The starting design was a 93-residue minibinder set against an Smr domain-containing protein from the grass family, Poaceae. It lay with two helices across the target's N-terminal helix and the face of a neighbouring sheet. Every structure and binding effect described here was predicted by computation, and none was measured.

Target sequence: SQFQMPELQGLIQEQNPAIDLCGLHASEAMHVLNNELNNRRKIARSTGRRLQAIIISNPRTPARLTAAIEQYLLEHGLQYTQAQPGLFRVLLQ

Starting binder sequence: SSNLSEKEIEQIQLQVLQYLYNYYIKKYGTISPEFLKDILYHMAEFIYDLIVERLGGVPPEIKEFFKELIKIFKNASDEEFEKFMEEVEKILQ

Co-folded model of the target and the binder:
Amino acid sequence: SQFQMPELQGLIQEQNPAIDLCGLHASEAMHVLNNELNNRRKIARSTGRRLQAIIISNPRTPARLTAAIEQYLLEHGLQYTQAQPGLFRVLLQ
Amino acid sequence: SSNLSEKEIEQIQLQVLQYLYNYYIKKYGTISPEFLKDILYHMAEFIYDLIVERLGGVPPEIKEFFKELIKIFKNASDEEFEKFMEEVEKILQ
Repeated sequence: SQFQMPELQGLIQEQNPAIDLCGLHASEAMHVLNNELNNRRKIARSTGRRLQAIIISNPRTPARLTAAIEQYLLEHGLQYTQAQPGLFRVLLQ
Repeated sequence: SSNLSEKEIEQIQLQVLQYLYNYYIKKYGTISPEFLKDILYHMAEFIYDLIVERLGGVPPEIKEFFKELIKIFKNASDEEFEKFMEEVEKILQ
């Protein structure tokens, strides 16, 4: 059917891109990341939609967390770019 | 996209501003204005890509709207950015 404004508004709200890890200890951050990405991957697969996520960590966070996030993304075969320290864009399919 | 009315274009713009403002208010005072601008820049890019995907392109009004958002988030001083977000608040209320 014809695209309508309520559908776009719901789509923007449903696809909240931000996974905010600021202020979390490393183990908590990785747990949150895993849960959020798994939920979005399930939605992407069930709807056939391509979803994105923006992973936000404090740019002053020790390199260890950044490396752990990148290692996680690589291990799960997720396409990503690191726009700057503390900020990843991930494509979920 | 080519069938969007002026009213529908305005509603898309308002929904985008509401989404960005909600994140801004949520994080204001907890992260630096420089990092917040960077996050909002990438969120704006994400939302633009979503709209382009769903509509098969964007009308000029939407393209110019995002170009101006990006200019603010990339180039504005912290003071100019905060004044912009105050204007957004007024628009949304």

On the binder's first helix, Gln11, Ile12 and Gln15 gathered around target Met5, while Tyr19 reached target Ile12 and Pro17. The second helix laid Phe35, Ile39, His42 and Phe46 along the sheet, over target Ile54, Ile56 and Leu87, and ended with Leu50, Arg54 and Leu55 by the target's N-terminal segment. Salt bridges joined Glu45 and Asp49 to target Arg89, and Lys27 to target Asp20. Below, residues belong to the binder unless marked as the target's.

Trial 1 changed His42 to Thr and Arg54 to Glu, and computed binding went up sharply. Arg54 had held a positive charge close to target Arg49. Glutamate removed that pairing and packed against target Leu8 as well as Leu11, while Thr42 kept the histidine's contact with target Ile54. Relief of repulsion was a plausible cause, though neither mutation was tested alone. Both were carried forward in the running best.

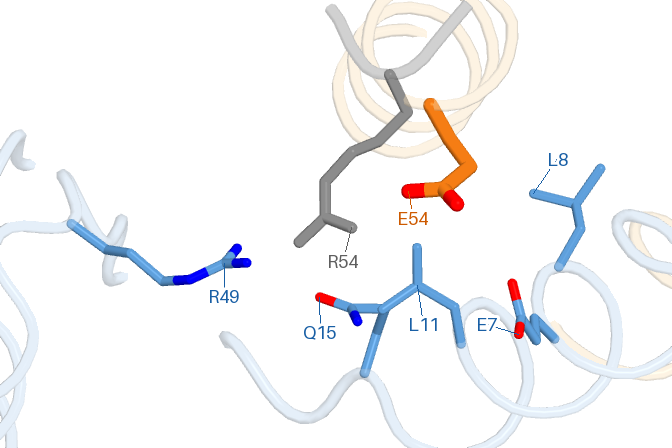
Arg54 to Glu near target Leu8, Leu11 and Arg49, with the old side chain gray, the new one orange and target residues blue. Throughout, dashed lines are the polar contacts of just the one model drawn; the text goes by what most predictions agree on, which may be fewer bonds.

Trial 2 combined Ser2 to Tyr, Tyr19 to Met and Tyr23 to Met, and scored far below the running best. The two original tyrosines had hydrogen-bonded to the target backbone, Tyr19 at Gln15 and Tyr23 at Gln13. The methionines touched target Ile12 and Ile56 but had no hydroxyl to offer, which probably mattered. Position 2 made no lasting contact in either form.

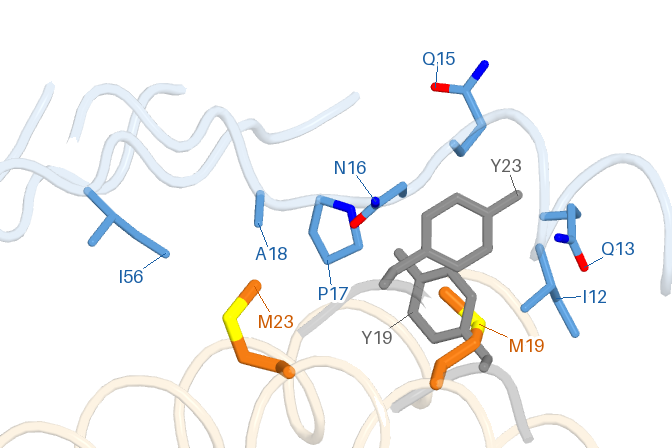
Tyr19 to Met and Tyr23 to Met, with target Ile12, Gln13, Gln15 and Ile56.

In trial 3, Phe35 to Asn and Glu54 to Val were predicted to weaken binding greatly. Phe35 had covered target Cys22 and the stretch from Ile56 to Pro59, a surface that a small polar amide would fill poorly. Valine also removed the negative charge near target Arg49. The variant could not be placed reliably, so these explanations rested on the old contacts.

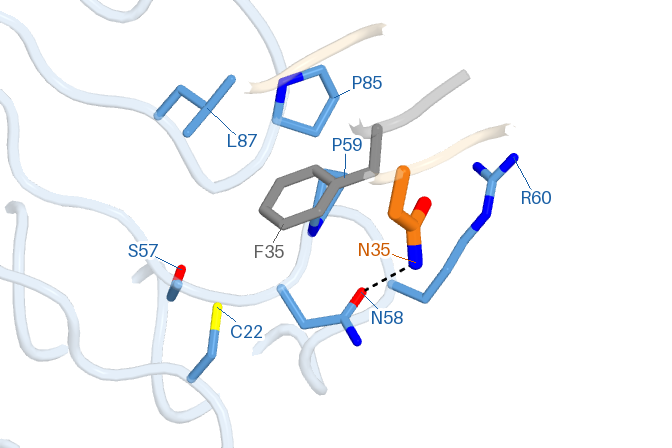
Phe35 to Asn among target Cys22, Pro59 and Leu87.

Trial 4 introduced Gln11 to Arg, Leu50 to Glu and Ile51 to Asn, and was expected to be a much weaker binder. Its position on the target was uncertain. Leu50 had rested on target Leu11, Ile12 and Gln15, and Ile51 on target Ile12, so polar replacements probably spoiled a hydrophobic patch. Gln11 had only grazed target Met5.

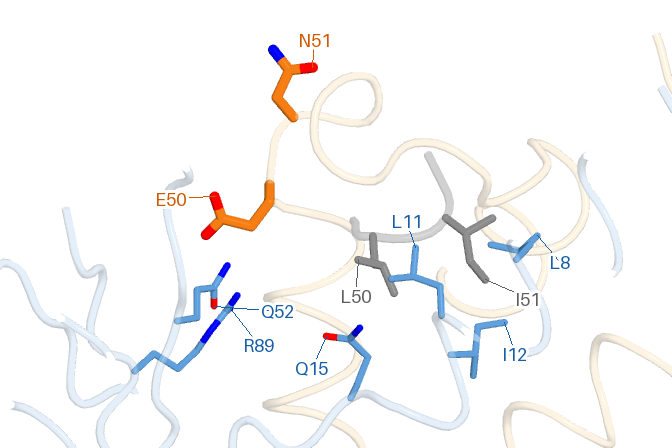
Leu50 to Glu and Ile51 to Asn, overlaid on the earlier pose beside target Leu8, Leu11 and Ile12.

With Gln15 to Ile, Tyr41 to Leu and Ile51 to Leu, trial 5 was predicted to bind worse. Ile15 added packing on target Ile12 but lost both hydrogen bonds to target Gln13, and the backbone bonds made by Tyr19 and Tyr23 went too. A branched side chain here may have disturbed how the helices met. Leu41 lost a faint contact with target Gln84, and Leu51 moved from target Ile12 to Leu8.

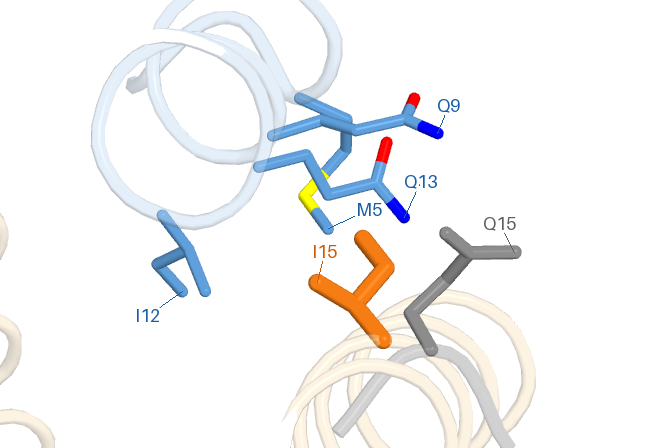
Gln15 to Ile facing target Gln9, Ile12 and Gln13.

Trial 6, Gln11 to Phe with Thr42 to Val, scored below the running best. Both new side chains touched more of the target: Phe11 packed on Met5 and Gln9 there, and Val42 reached the target's Leu87 and Arg89 besides Ile54. However, Tyr19 lost packing and Tyr23 lost its bond to target Gln13. The local gains apparently did not repay those losses.

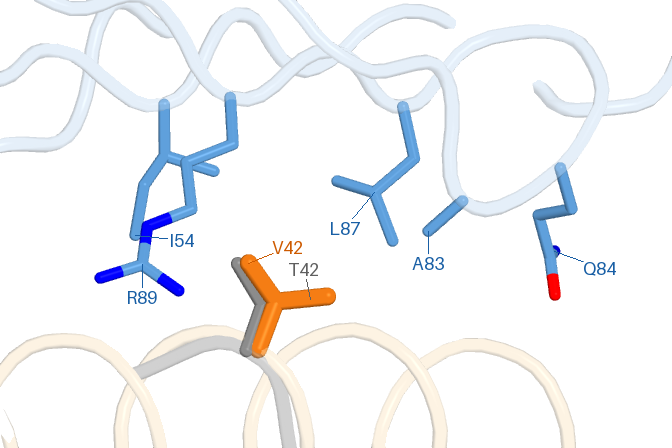
Thr42 to Val over target Ile54, Leu87 and Arg89.

Trial 7 made Glu8 to Asp, Tyr24 to Pro and Phe46 to His, and computed binding went down steeply. Phe46 had spanned target Gln15, Pro17, Gln52 and Ile54. Histidine kept Pro17 and bonded to the backbone of that Gln15, but left the strand residues. Proline may also have distorted the first helix, and the shorter Asp8 hardly reached target Met5.

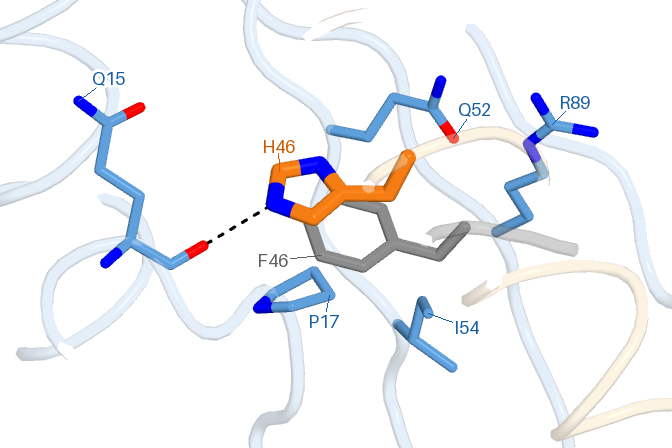
Phe46 to His with target Gln15, Pro17, Gln52 and Ile54.

Tyr24 to Leu, Lys27 to Arg and Phe35 to Asn, in trial 8, scored far below the running best. Arg27 preserved the salt bridge to target Asp20, and Tyr24 had had little contact to lose. Asn35, though, held nothing steadily, and the binder shifted, losing its Gln15 bonds to target Gln13. The missing ring was again the likeliest cause.

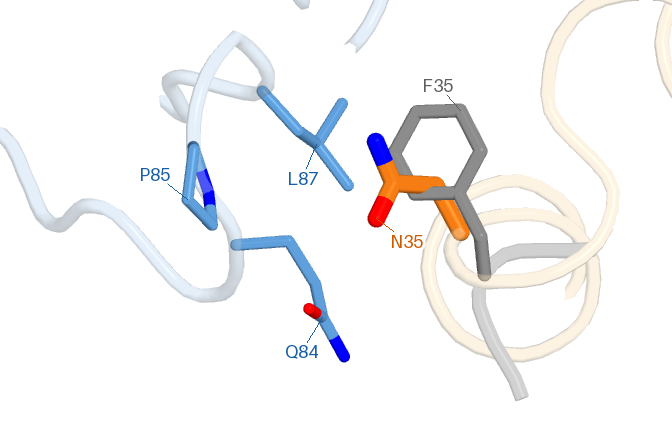
Phe35 to Asn near target Gln84, Pro85 and Leu87, with the old binder overlaid on the new pose.

Trial 9 paired Leu4 to Ile with Phe35 to Ile and was predicted to bind far worse. No dependable arrangement of the complex emerged. Since Leu4 had merely brushed target Met5, suspicion fell on position 35, where hydrophobicity alone seemed insufficient without the reach and flat face of a ring.

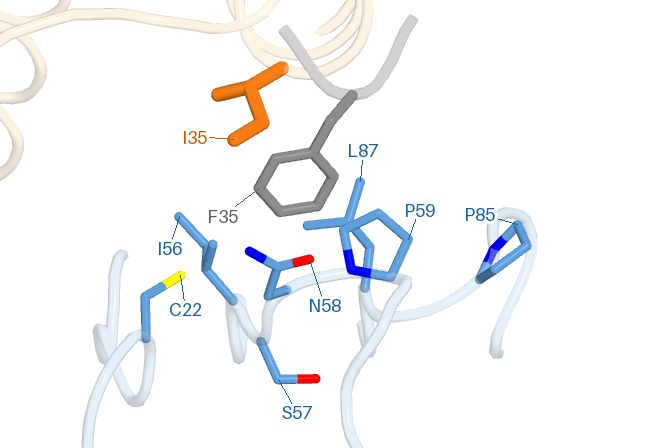
Phe35 to Ile, superimposed on the earlier pose by target Cys22, Ile56 and Pro59.

Trial 10 changed Tyr23 to Ser, Phe46 to Ala and Ile51 to Leu, and was expected to be a weaker binder. Serine no longer reached target Gln13. Ala46 made a backbone hydrogen bond to target Gln52 but gave up all the ring's packing, and Leu51 traded target Ile12 for a light touch on Leu8. Any of these losses could have contributed.

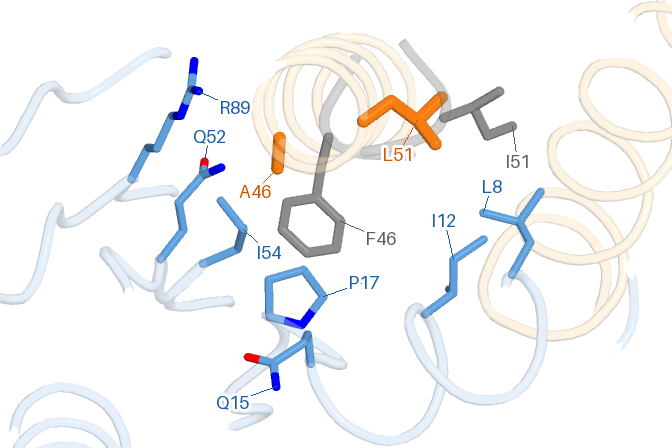
Phe46 to Ala and Ile51 to Leu, with target Leu8, Ile12, Pro17 and Gln52.

In trial 11, Tyr41 to Ala, Met43 to Phe and Ile51 to Val lowered computed binding. Phe43 extended the methionine's contact with target Ile54 to Ala18 and Ile56, but Ala41 left target Gln84 and Val51 left target Ile12. Gln15 also lost its bonds to target Gln13, so the larger ring may have come at a cost to the fit elsewhere.

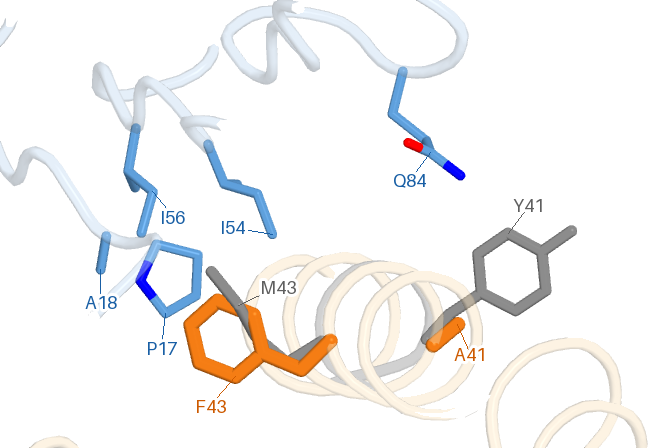
Met43 to Phe and Tyr41 to Ala, with target Ala18, Ile54, Ile56 and Gln84.

Trial 12, Asp38 to Ala with Phe46 to Val, scored about level with the running best and was not adopted. Ala38 still lay against target Gln84, and Val46 retained target Pro17, Gln52 and Ile54, giving up only target Gln15. A smaller hydrophobic residue seemed tolerable at 46, although a benefit from Ala38 could have masked a cost.

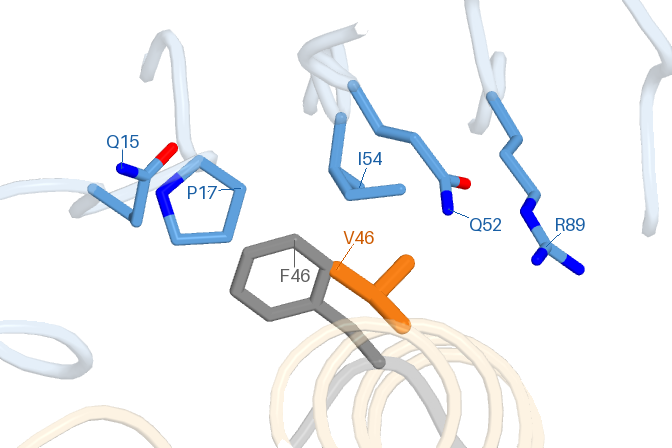
Phe46 to Val against target Pro17, Gln52 and Ile54.

Trial 13 tried Phe35 to Tyr and Leu55 to Lys, which were predicted to weaken binding severely. The added hydroxyl may have been hard to accommodate around target Ile56 and Pro59, and lysine put a charge where leucine had met target Leu8. With the binding mode unresolved, neither could be singled out.

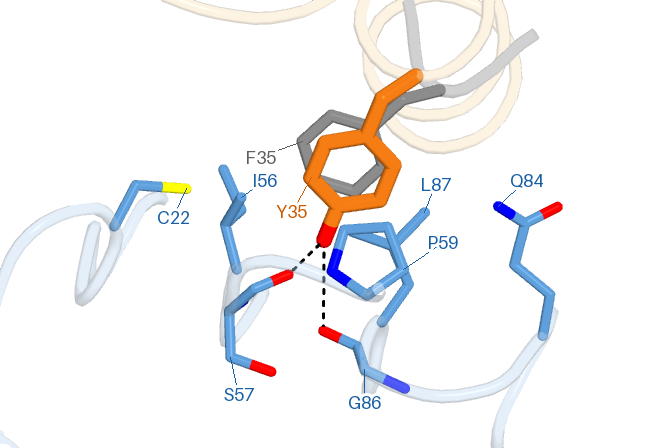
Phe35 to Tyr with target Cys22, Ile56, Pro59 and Leu87.

Trial 14 combined Ser1 to Asn, Gln15 to Ala and Ile39 to Phe, and was predicted to bind better. Ile39 had touched only target Ile56, whereas Phe39 also covered target Ile54 and Leu87, probably filling that nonpolar surface more fully. Unlike isoleucine, alanine at 15 kept the backbone bond to target Gln13, suggesting that the glutamine's side-chain bond was dispensable. Tyr23 switched its hydrogen bond to target Asn16, and position 1 stayed clear of the interface. All three mutations entered the running best.

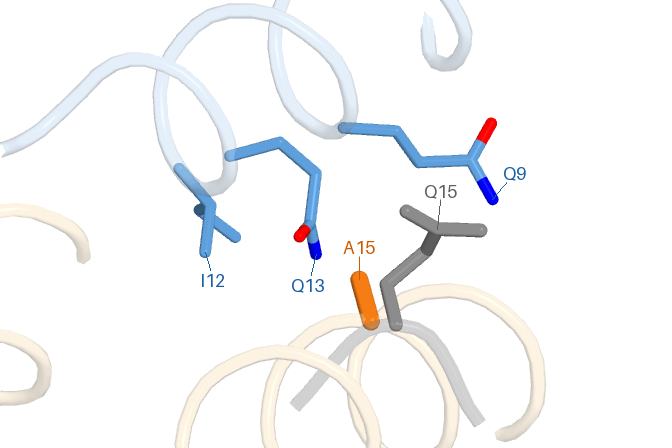
Gln15 to Ala beside target Gln9, Ile12 and Gln13.

Ile12 to Val and Leu55 to Glu made up trial 15, and computed binding dropped far below the new running best. Ile12 had packed on target Met5 and Leu8, and Leu55 on target Phe3 and Leu8. Shortening one and charging the other probably undermined this hydrophobic cluster, though the model was too uncertain to show new contacts.

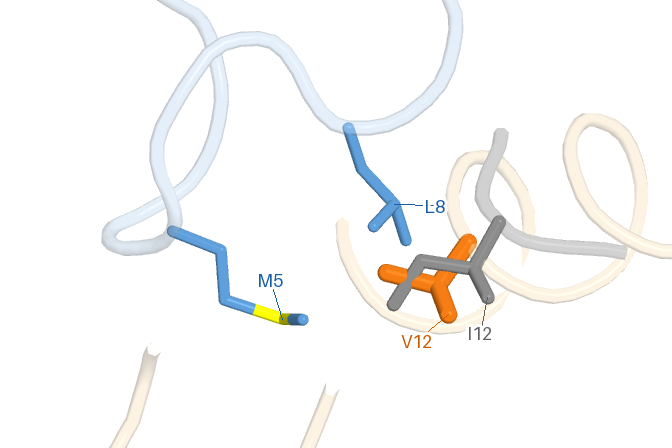
Ile12 to Val next to target Met5 and Leu8.

Trial 16 brought together Asp38 to Ala, Ile51 to Val and Glu53 to Gln, and was predicted to strengthen binding. Glu53 had made no stable contact, but Gln53 packed on target Arg49 and hydrogen-bonded to the backbone of target Arg50. Ala38 stayed against target Gln84 without the aspartate's hydrogen bond, and Val51 this time held target Ile12. The Lys27 salt bridge was lost. Gln53 offered the clearest explanation but was not isolated, and all three mutations were kept.

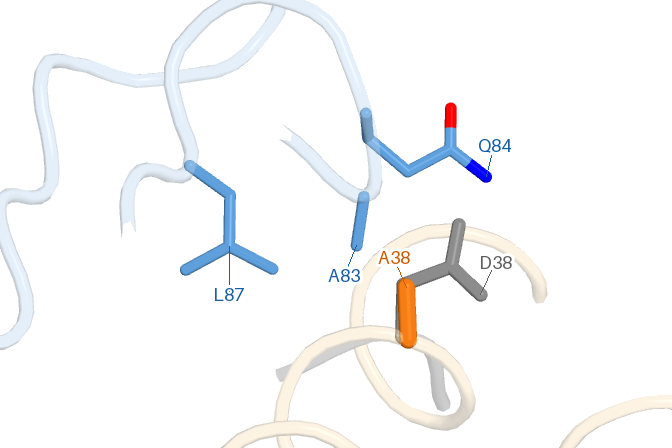
Asp38 to Ala near target Ala83, Gln84 and Leu87.

Trial 17 changed Tyr28 to Arg, Phe39 to Ile and Tyr41 to Val, and scored below the running best. Arg28 lost the tyrosine's packing on target Ile56, and Val41 no longer reached target Ala83. Ile39 touched the same target residues as the phenylalanine, Ile56 and Leu87, so the contacts did not reveal its share. The Lys27 salt bridge returned without rescuing the variant.

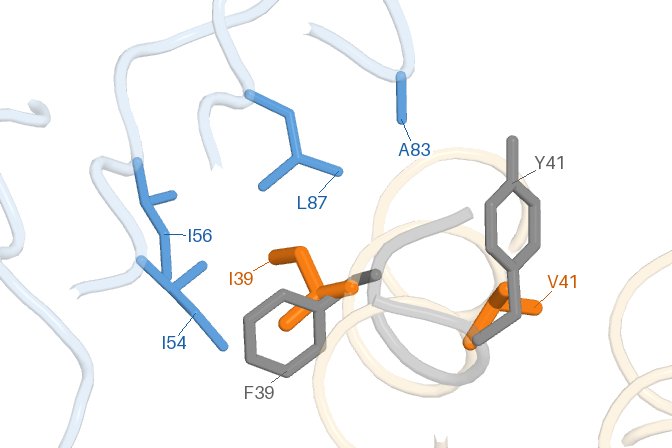
Phe39 to Ile and Tyr41 to Val, with target Ile56, Ala83 and Leu87.

The design from trial 16 was the overall best. It carried the mutations of trials 1, 14 and 16, had a confidently modelled interface, and was expected to be a much stronger binder than the start.

Final binder sequence: NSNLSEKEIEQIQLAVLQYLYNYYIKKYGTISPEFLKAFLYTMAEFIYDLVVQELGGVPPEIKEFFKELIKIFKNASDEEFEKFMEEVEKILQ

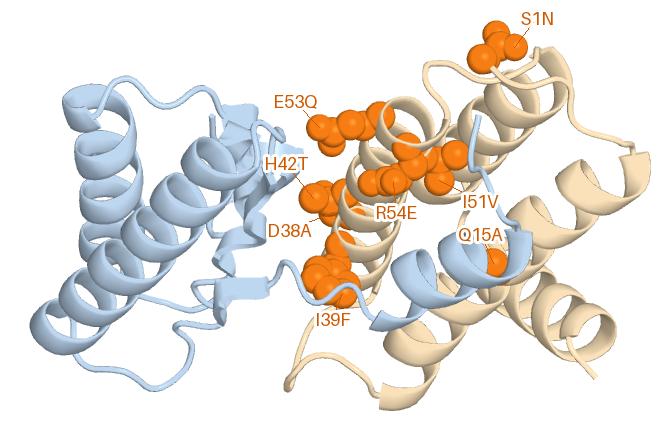
The final complex, target pale blue and binder pale orange, with side chains that differ from the start as orange spheres.

Overall, the predictions favored hydrophobic cover of two target surfaces. On the sheet, Phe35 and Phe39 lay over target Ile56 and Leu87, with Thr42, Met43 and Phe46 over target Ile54 and Tyr41 by target Ala83. Every variant that replaced Phe35 fared far worse, while position 46 appeared to accept valine. On the target's helix, Met5, Leu8, Leu11 and Ile12 were suited by aliphatic side chains at binder positions 12, 50, 51 and 55.

Around these patches, the predictions favored tyrosines at 19 and 23 for hydrogen bonding, room for alanine at 15 and 38, and glutamine at 53. They also favored acidic residues at 45 and 54, which in the final model formed salt bridges with target Arg89 and Arg49 respectively. They argued against a positive charge at 54, polar or charged residues at 50, 51 and 55, proline within the first helix, and added bulk that cost the hydrogen bonds around target Gln13. Because mutations always came in groups, each single-position preference remained an inference.